# Tuning a nanobody against Cas2

The target is the CRISPR-associated endoribonuclease Cas2 from Actinomycetota: MARRRYLLAYDIRDERRLRAVANCVEGYGHRMQYSVFICDLSPAELVFLRTDIDQLICHSEDSIMLIDLGSSDNPSGIVFLGRHQRLPDRGATII

The starting binder is a 123-residue nanobody (VHH): QVQLVESGGGLAKPGGSLRLSCVATGTIYRVFAMGWYRQAPGKDRELVAEIGSNGKTNYADSVKGRFTISRDDAKNAVYLQMSDLKSEDTAVYYCNIFSRRGPSSSSGVVDYWGQGTRVTVSS

The site is mostly helical. One stretch of the target presents Arg16, Arg19, Ala20, Asn23, Cys24, Glu26 and Tyr28, another presents Thr51, Asp52, Asp54, Gln55 and Leu56, and a strand adds Arg31. Numbering is sequential along each chain, not Kabat or IMGT.

All structures here are computed, and every verdict on binding is a prediction from the modeled interface, not a measurement. Each mutant is built on and compared with the reference, the best design so far. Initially that is the starting nanobody, which the modeling cannot place reliably on the target.

## 1. Arg100Leu and Val109Thr

Predicted affinity rises with these CDR3 mutations, and the nanobody takes up a defined pose. Leu100 rests against the target's Gln55, while Thr109 only grazes Gln55 and Leu56. Leucine may suit this spot better than a long, charged arginine, but neither mutation is tested alone. Both enter the reference.

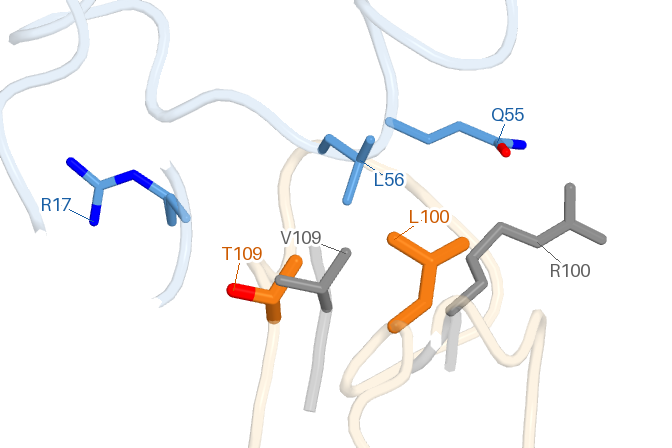
Arg100Leu and Val109Thr near target Arg17, Gln55 and Leu56, with old side chains gray, new ones orange and target residues blue. Only one of the repeated predictions is pictured each time, with dashes for its possible hydrogen bonds; the text counts only contacts that most of the models share.

## 2. Phe98Ile and Thr109Glu

This mutant is predicted to bind far worse, and its placement becomes uncertain. In the reference, CDR3's Phe98 lies against the target's Arg16 and Ala20, a surface that branched isoleucine may cover poorly. Glu109 also adds charge where threonine only brushed the target, so either mutation could be responsible.

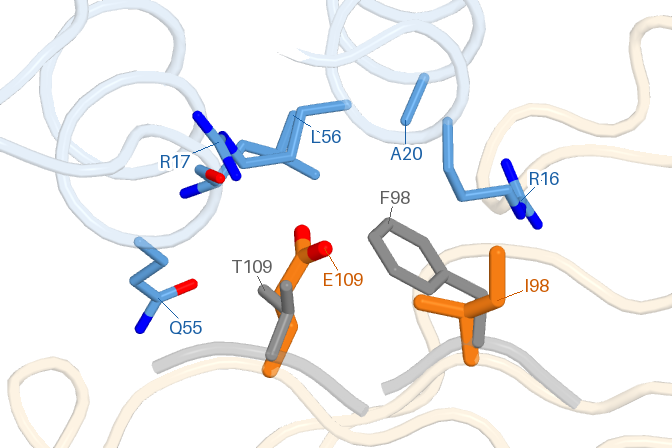
Phe98Ile and Thr109Glu, overlaid on the reference pose near target Arg16, Ala20, Gln55 and Leu56.

## 3. Phe98Tyr and Ser105Arg

Predicted affinity is about the same. Tyr98 keeps the ring against the target's Arg16 and Ala20. In CDR3, Arg105 replaces serine's hydrogen bond to target Asp54 with a salt bridge and still touches Gln55. The binder's Glu50 and Asn58 also gain hydrogen bonds to target Asn23. The extra polar contacts bring no net benefit, perhaps because they displace water, and neither mutation is kept.

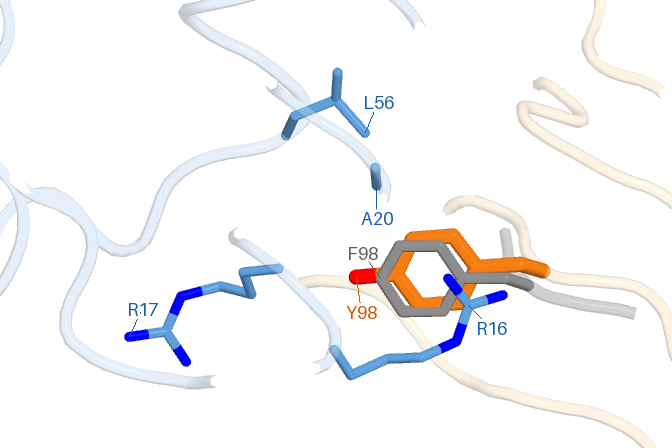
Phe98Tyr beside target Arg16, Arg17, Ala20 and Leu56.

## 4. Gly102Arg

Predicted affinity is essentially unchanged. Neither glycine nor arginine makes a lasting target contact from this CDR3 position, which probably explains why such a large change is tolerated. Gly102 stays.

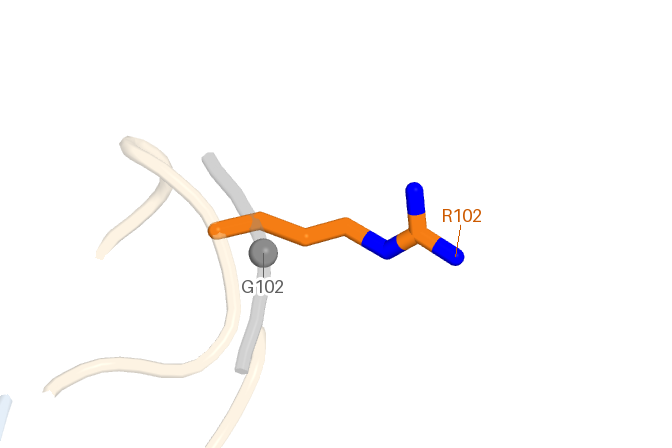
Gly102Arg, with no target residue close enough to draw.

## 5. Lys56Asp

Predicted affinity falls sharply, and no reliable pose remains. Lys56, in CDR2, lies against the target's Asn23 and Glu26 and forms a salt bridge with the latter. Aspartate is shorter and reverses the charge, plausibly turning attraction into repulsion. The reference keeps lysine.

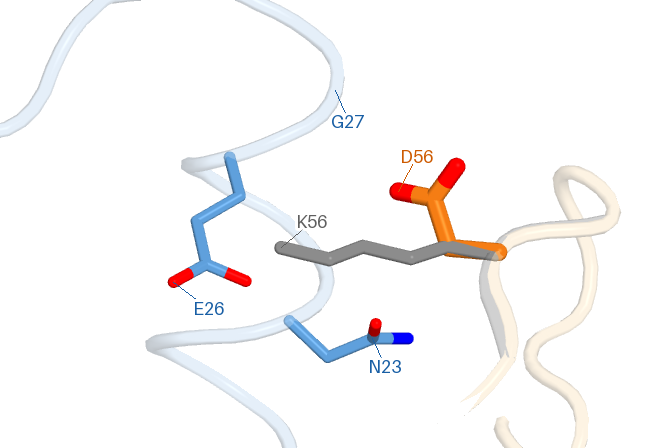
Lys56Asp, overlaid on the reference pose near target Asn23, Glu26 and Gly27.

## 6. Phe32Tyr

The mutant is predicted to bind much worse and cannot be placed with confidence. CDR1's Phe32 sits against the target's Gln55 and Leu56. Tyrosine adds only a hydroxyl, so the ring's tip may lack either room or a hydrogen-bonding partner in this pose.

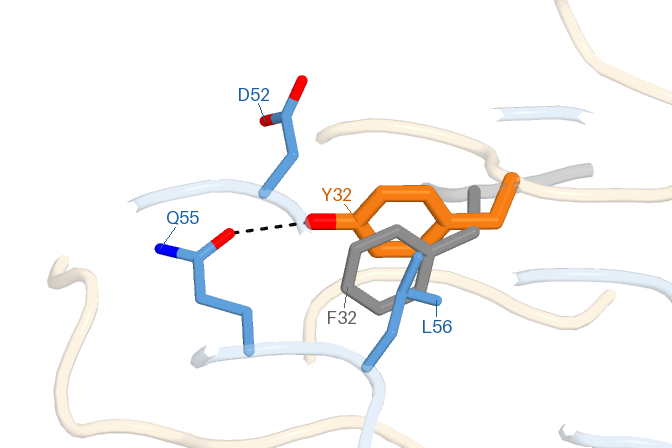
Phe32Tyr beside target Asp52, Gln55 and Leu56.

## 7. Arg30Leu and Phe32Val

Predicted affinity is far lower after this double change in CDR1, with no dependable pose. Leucine cannot reproduce Arg30's salt bridge to target Asp52 or its hydrogen bond to Gln55. Valine has much less reach than Phe32 toward target Gln55 and Leu56. Both losses could matter.

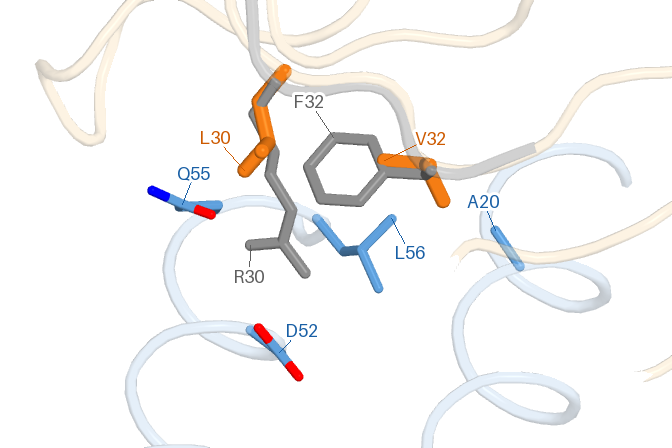
Arg30Leu and Phe32Val, overlaid on the reference pose near target Ala20, Asp52, Gln55 and Leu56.

## 8. Glu50Gln and Asp111Thr

Predicted affinity falls steeply, and the pose is lost. In the reference, CDR2's Glu50 forms salt bridges with the target's Arg16 and Arg19, and CDR3's Asp111 pairs with Arg16. Both replacements are polar but neutral, suggesting that this basic patch needs opposing charge from at least one of these positions.

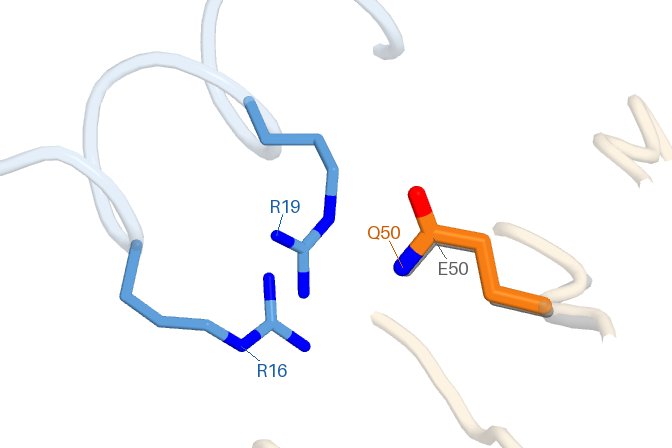
Glu50Gln, overlaid on the reference pose near target Arg16 and Arg19.

## 9. Phe98Pro and Asp111Glu

This pair is predicted to bind far worse, leaving the binding mode unresolved. Proline removes the ring covering target Arg16 and Ala20 and constrains the backbone. Glutamate preserves the charge Asp111 offers Arg16, though at greater length. Proline looks the harsher change, but the two effects cannot be separated.

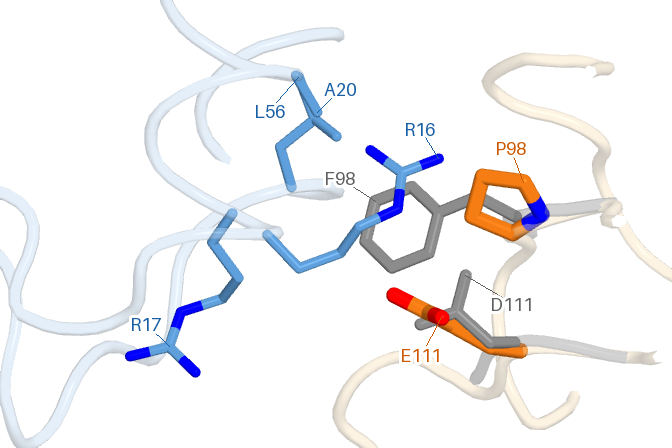
Phe98Pro and Asp111Glu, overlaid on the reference pose near target Arg16, Arg17, Ala20 and Leu56.

## 10. Glu50Tyr

Predicted affinity is lower, and the nanobody adopts a different pose. Glu50's salt bridges to target Arg16 and Arg19 give way to Tyr50 hydrogen-bonding with target Glu45 and leaning against Glu45 and Phe48. This single mutation supports the idea that the acid helps anchor the reference pose. Glu50 stays.

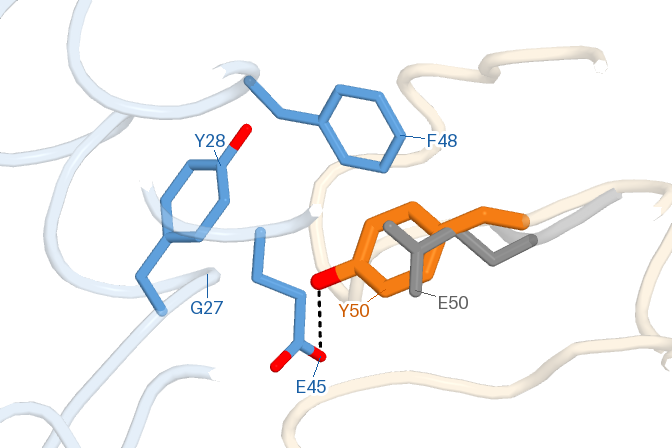
Glu50Tyr near target Gly27, Tyr28, Glu45 and Phe48, with the earlier binder overlaid on the new pose.

## 11. Asn54Ser

The mutant is predicted to bind better. Asn54, in CDR2, hydrogen-bonds to the backbone of the target's Asn23. Ser54 keeps that link, settles against Asn23 and adds hydrogen bonding, including through its own backbone. The binder's Lys56 gains a backbone hydrogen bond to Asn23 too, although its Arg30 loses the bond to target Gln55. The smaller side chain probably lets the loop fit the helix more closely. Ser54 joins the reference.

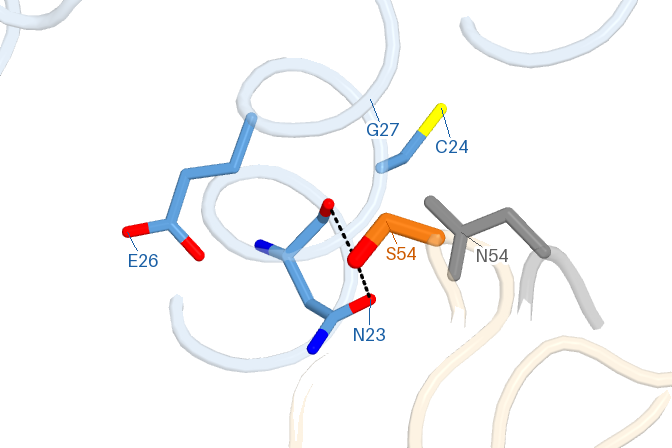
Asn54Ser beside target Asn23, Cys24, Glu26 and Gly27.

## 12. Lys56Asp with Ser54 in place

Predicted affinity again falls sharply, with no trustworthy pose. In this reference, Lys56 touches the target's Glu26 without a salt bridge and bonds to Asn23 through its backbone. A lost salt bridge therefore cannot be the whole story. Placing a short, acidic side chain near Glu26 is an explanation that fits both backgrounds.

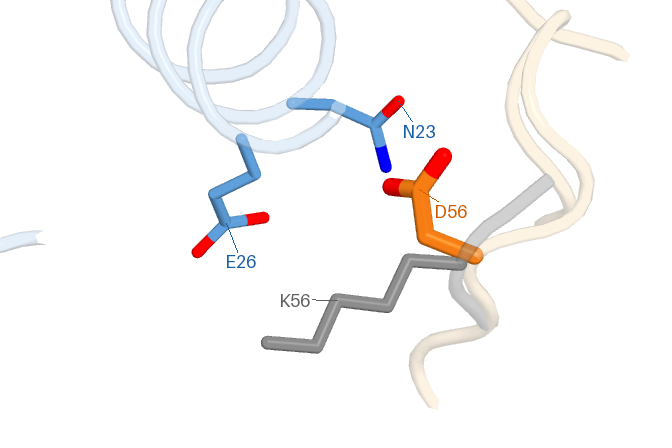
Lys56Asp, overlaid on the reference pose near target Asn23 and Glu26.

## 13. Gly52Ala and Asp111Thr

This mutant is predicted to bind worse. CDR2's Ala52 makes fuller contact with target Asn23 than glycine did, but the neighboring Ser53 and Ser54 lose their backbone hydrogen bonds to it. Thr111 only skims target Arg16, where aspartate made a salt bridge. New contacts from the binder's Arg30 to target Gln55 and Phe98 to target Arg17 do not compensate. Crowding in CDR2, the missing charge or both may be to blame.

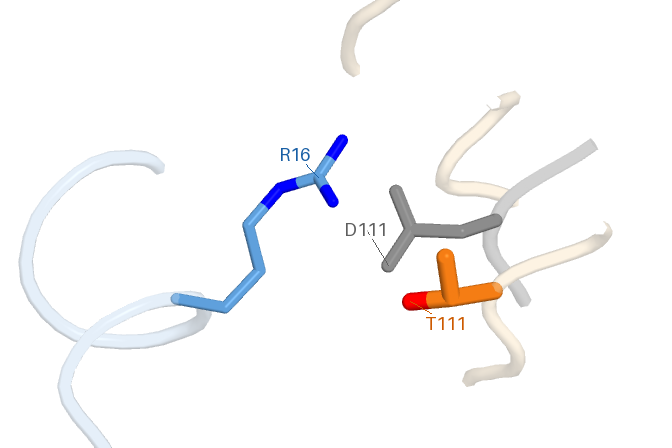
Asp111Thr beside target Arg16.

## 14. Phe32Leu and Phe98Leu

Predicted affinity is much lower, and the complex no longer models convincingly. Phe32 had covered the target's Gln55 and Leu56, and Phe98 its Arg16 and Ala20. Leucine is hydrophobic too, but smaller and not flat, so replacing both rings probably leaves the interface underfilled.

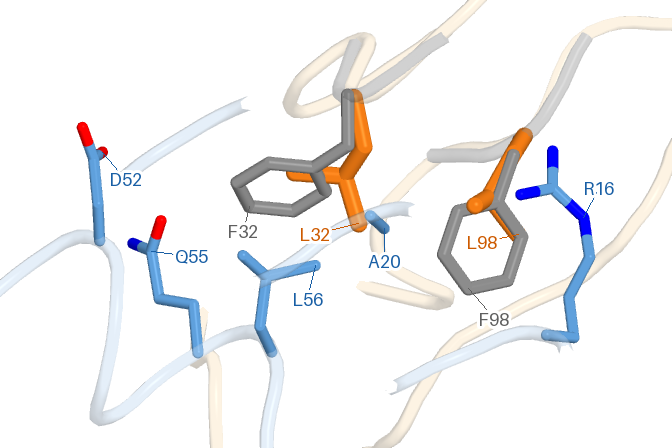
Phe32Leu and Phe98Leu, overlaid on the reference pose near target Arg16, Ala20, Asp52, Gln55 and Leu56.

## 15. Phe32Ile

Predicted affinity falls a long way, and the pose shifts. Position 32 leaves the target's Gln55 and Leu56 and meets Ala20 instead. The binder's framework Tyr37 loses its hydrogen bond to target Arg19. In CDR2, Ser53 and Ser54 lose the bonds from their backbones to target Asn23, though Ser53 gains one to Asn23's backbone, and Lys56 approaches the like-charged target Arg31. The shift may be a response to the space the ring vacates. The reference is unchanged.

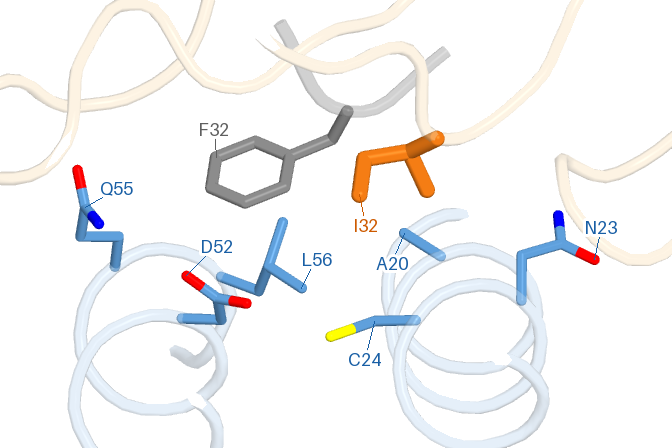
Phe32Ile among target Ala20, Asn23, Cys24, Asp52, Gln55 and Leu56.

## 16. Ser53Val and Phe98Asp

The pair is predicted to bind far worse, with no settled pose. Ser53's backbone bonds to target Asn23, and branched valine may disturb that fit. Asp98 might seem a good partner for target Arg16, but it gives up the ring's nonpolar contact with Arg16 and Ala20. Either change could account for the result.

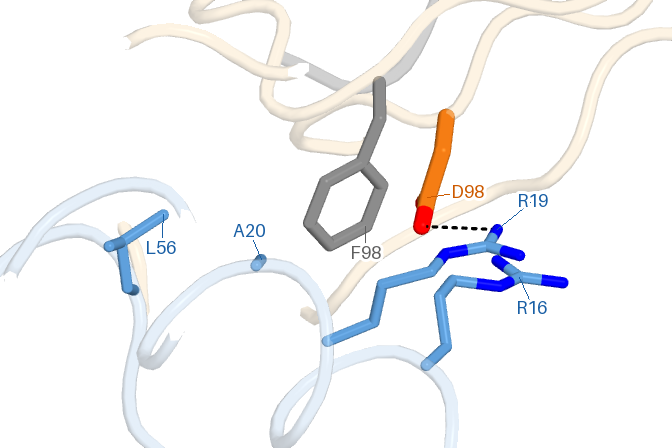
Phe98Asp beside target Arg16, Arg19, Ala20 and Leu56.

## 17. Phe32Ile and Ala33Leu

Predicted affinity is higher with these adjacent CDR1 mutations. Ala33 only brushed the target's Arg16, whereas Leu33 joins Ile32 against Ala20. As in mutant 15, the binder's Tyr37 loses its bond to target Arg19 and its Lys56 nears target Arg31. This time, however, Ser53 and Ser54 keep the bonds from their backbones to target Asn23, although Lys56 loses its own.

Since Phe32Ile alone is predicted to bind far worse, Leu33 makes the difference in this background, probably by restoring hydrophobic bulk. Ala33Leu is not tested with Phe32. Both mutations are kept.

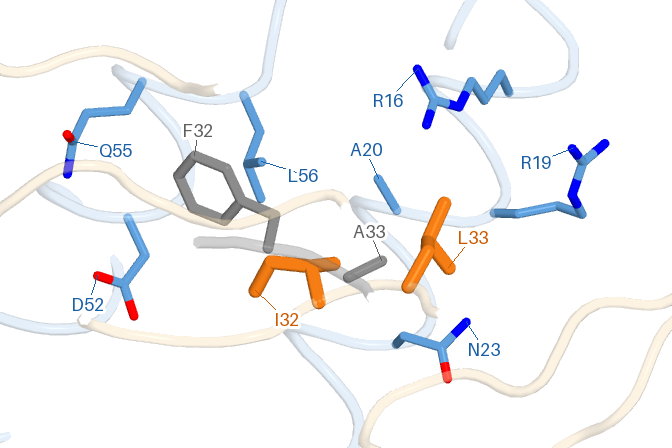
Phe32Ile and Ala33Leu among target Arg16, Arg19, Ala20, Asn23, Asp52, Gln55 and Leu56.

## What the predictions favor on Cas2

The best design is mutant 17, carrying Phe32Ile, Ala33Leu, Asn54Ser, Arg100Leu and Val109Thr. It has a confidently modeled interface and is predicted to bind far better than the start.

Its sequence is: QVQLVESGGGLAKPGGSLRLSCVATGTIYRVILMGWYRQAPGKDRELVAEIGSSGKTNYADSVKGRFTISRDDAKNAVYLQMSDLKSEDTAVYYCNIFSLRGPSSSSGTVDYWGQGTRVTVSS

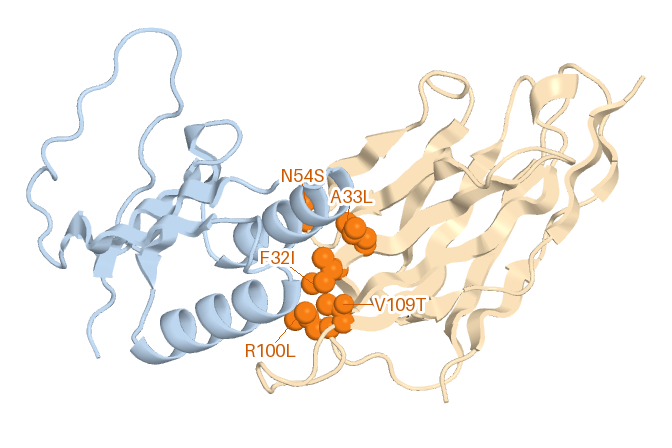
The final complex, with the target pale blue, the binder pale orange and side chains that differ from the start shown as orange spheres.

The predictions favor a well-filled hydrophobic center. The binder's Ile32, Leu33 and Phe98 cover target Ala20, Phe98 also reaches Arg16 and Leu56, and Leu100 lies against Asp52, Gln55 and Leu56. Position 98 seems to prefer an aromatic ring, and positions 32 and 33 are best designed together.

Around that center, they favor complementary charges: the binder's Glu50 for target Arg19, Asp111 for Arg16, and Arg30 for Asp52. Small CDR2 residues, Gly52, Ser53 and Ser54, appear to let the loop hydrogen-bond closely with target Asn23. The binder's Asn96 and Gly108 add hydrogen bonds to target Arg16 and Gln55, respectively.

The changes to avoid are aspartate at binder position 56, loss of the acids facing the target's arginines, and replacement of Phe32 without compensating bulk next door. Arginine at 102, or at 105 alongside Tyr98, brings no predicted gain.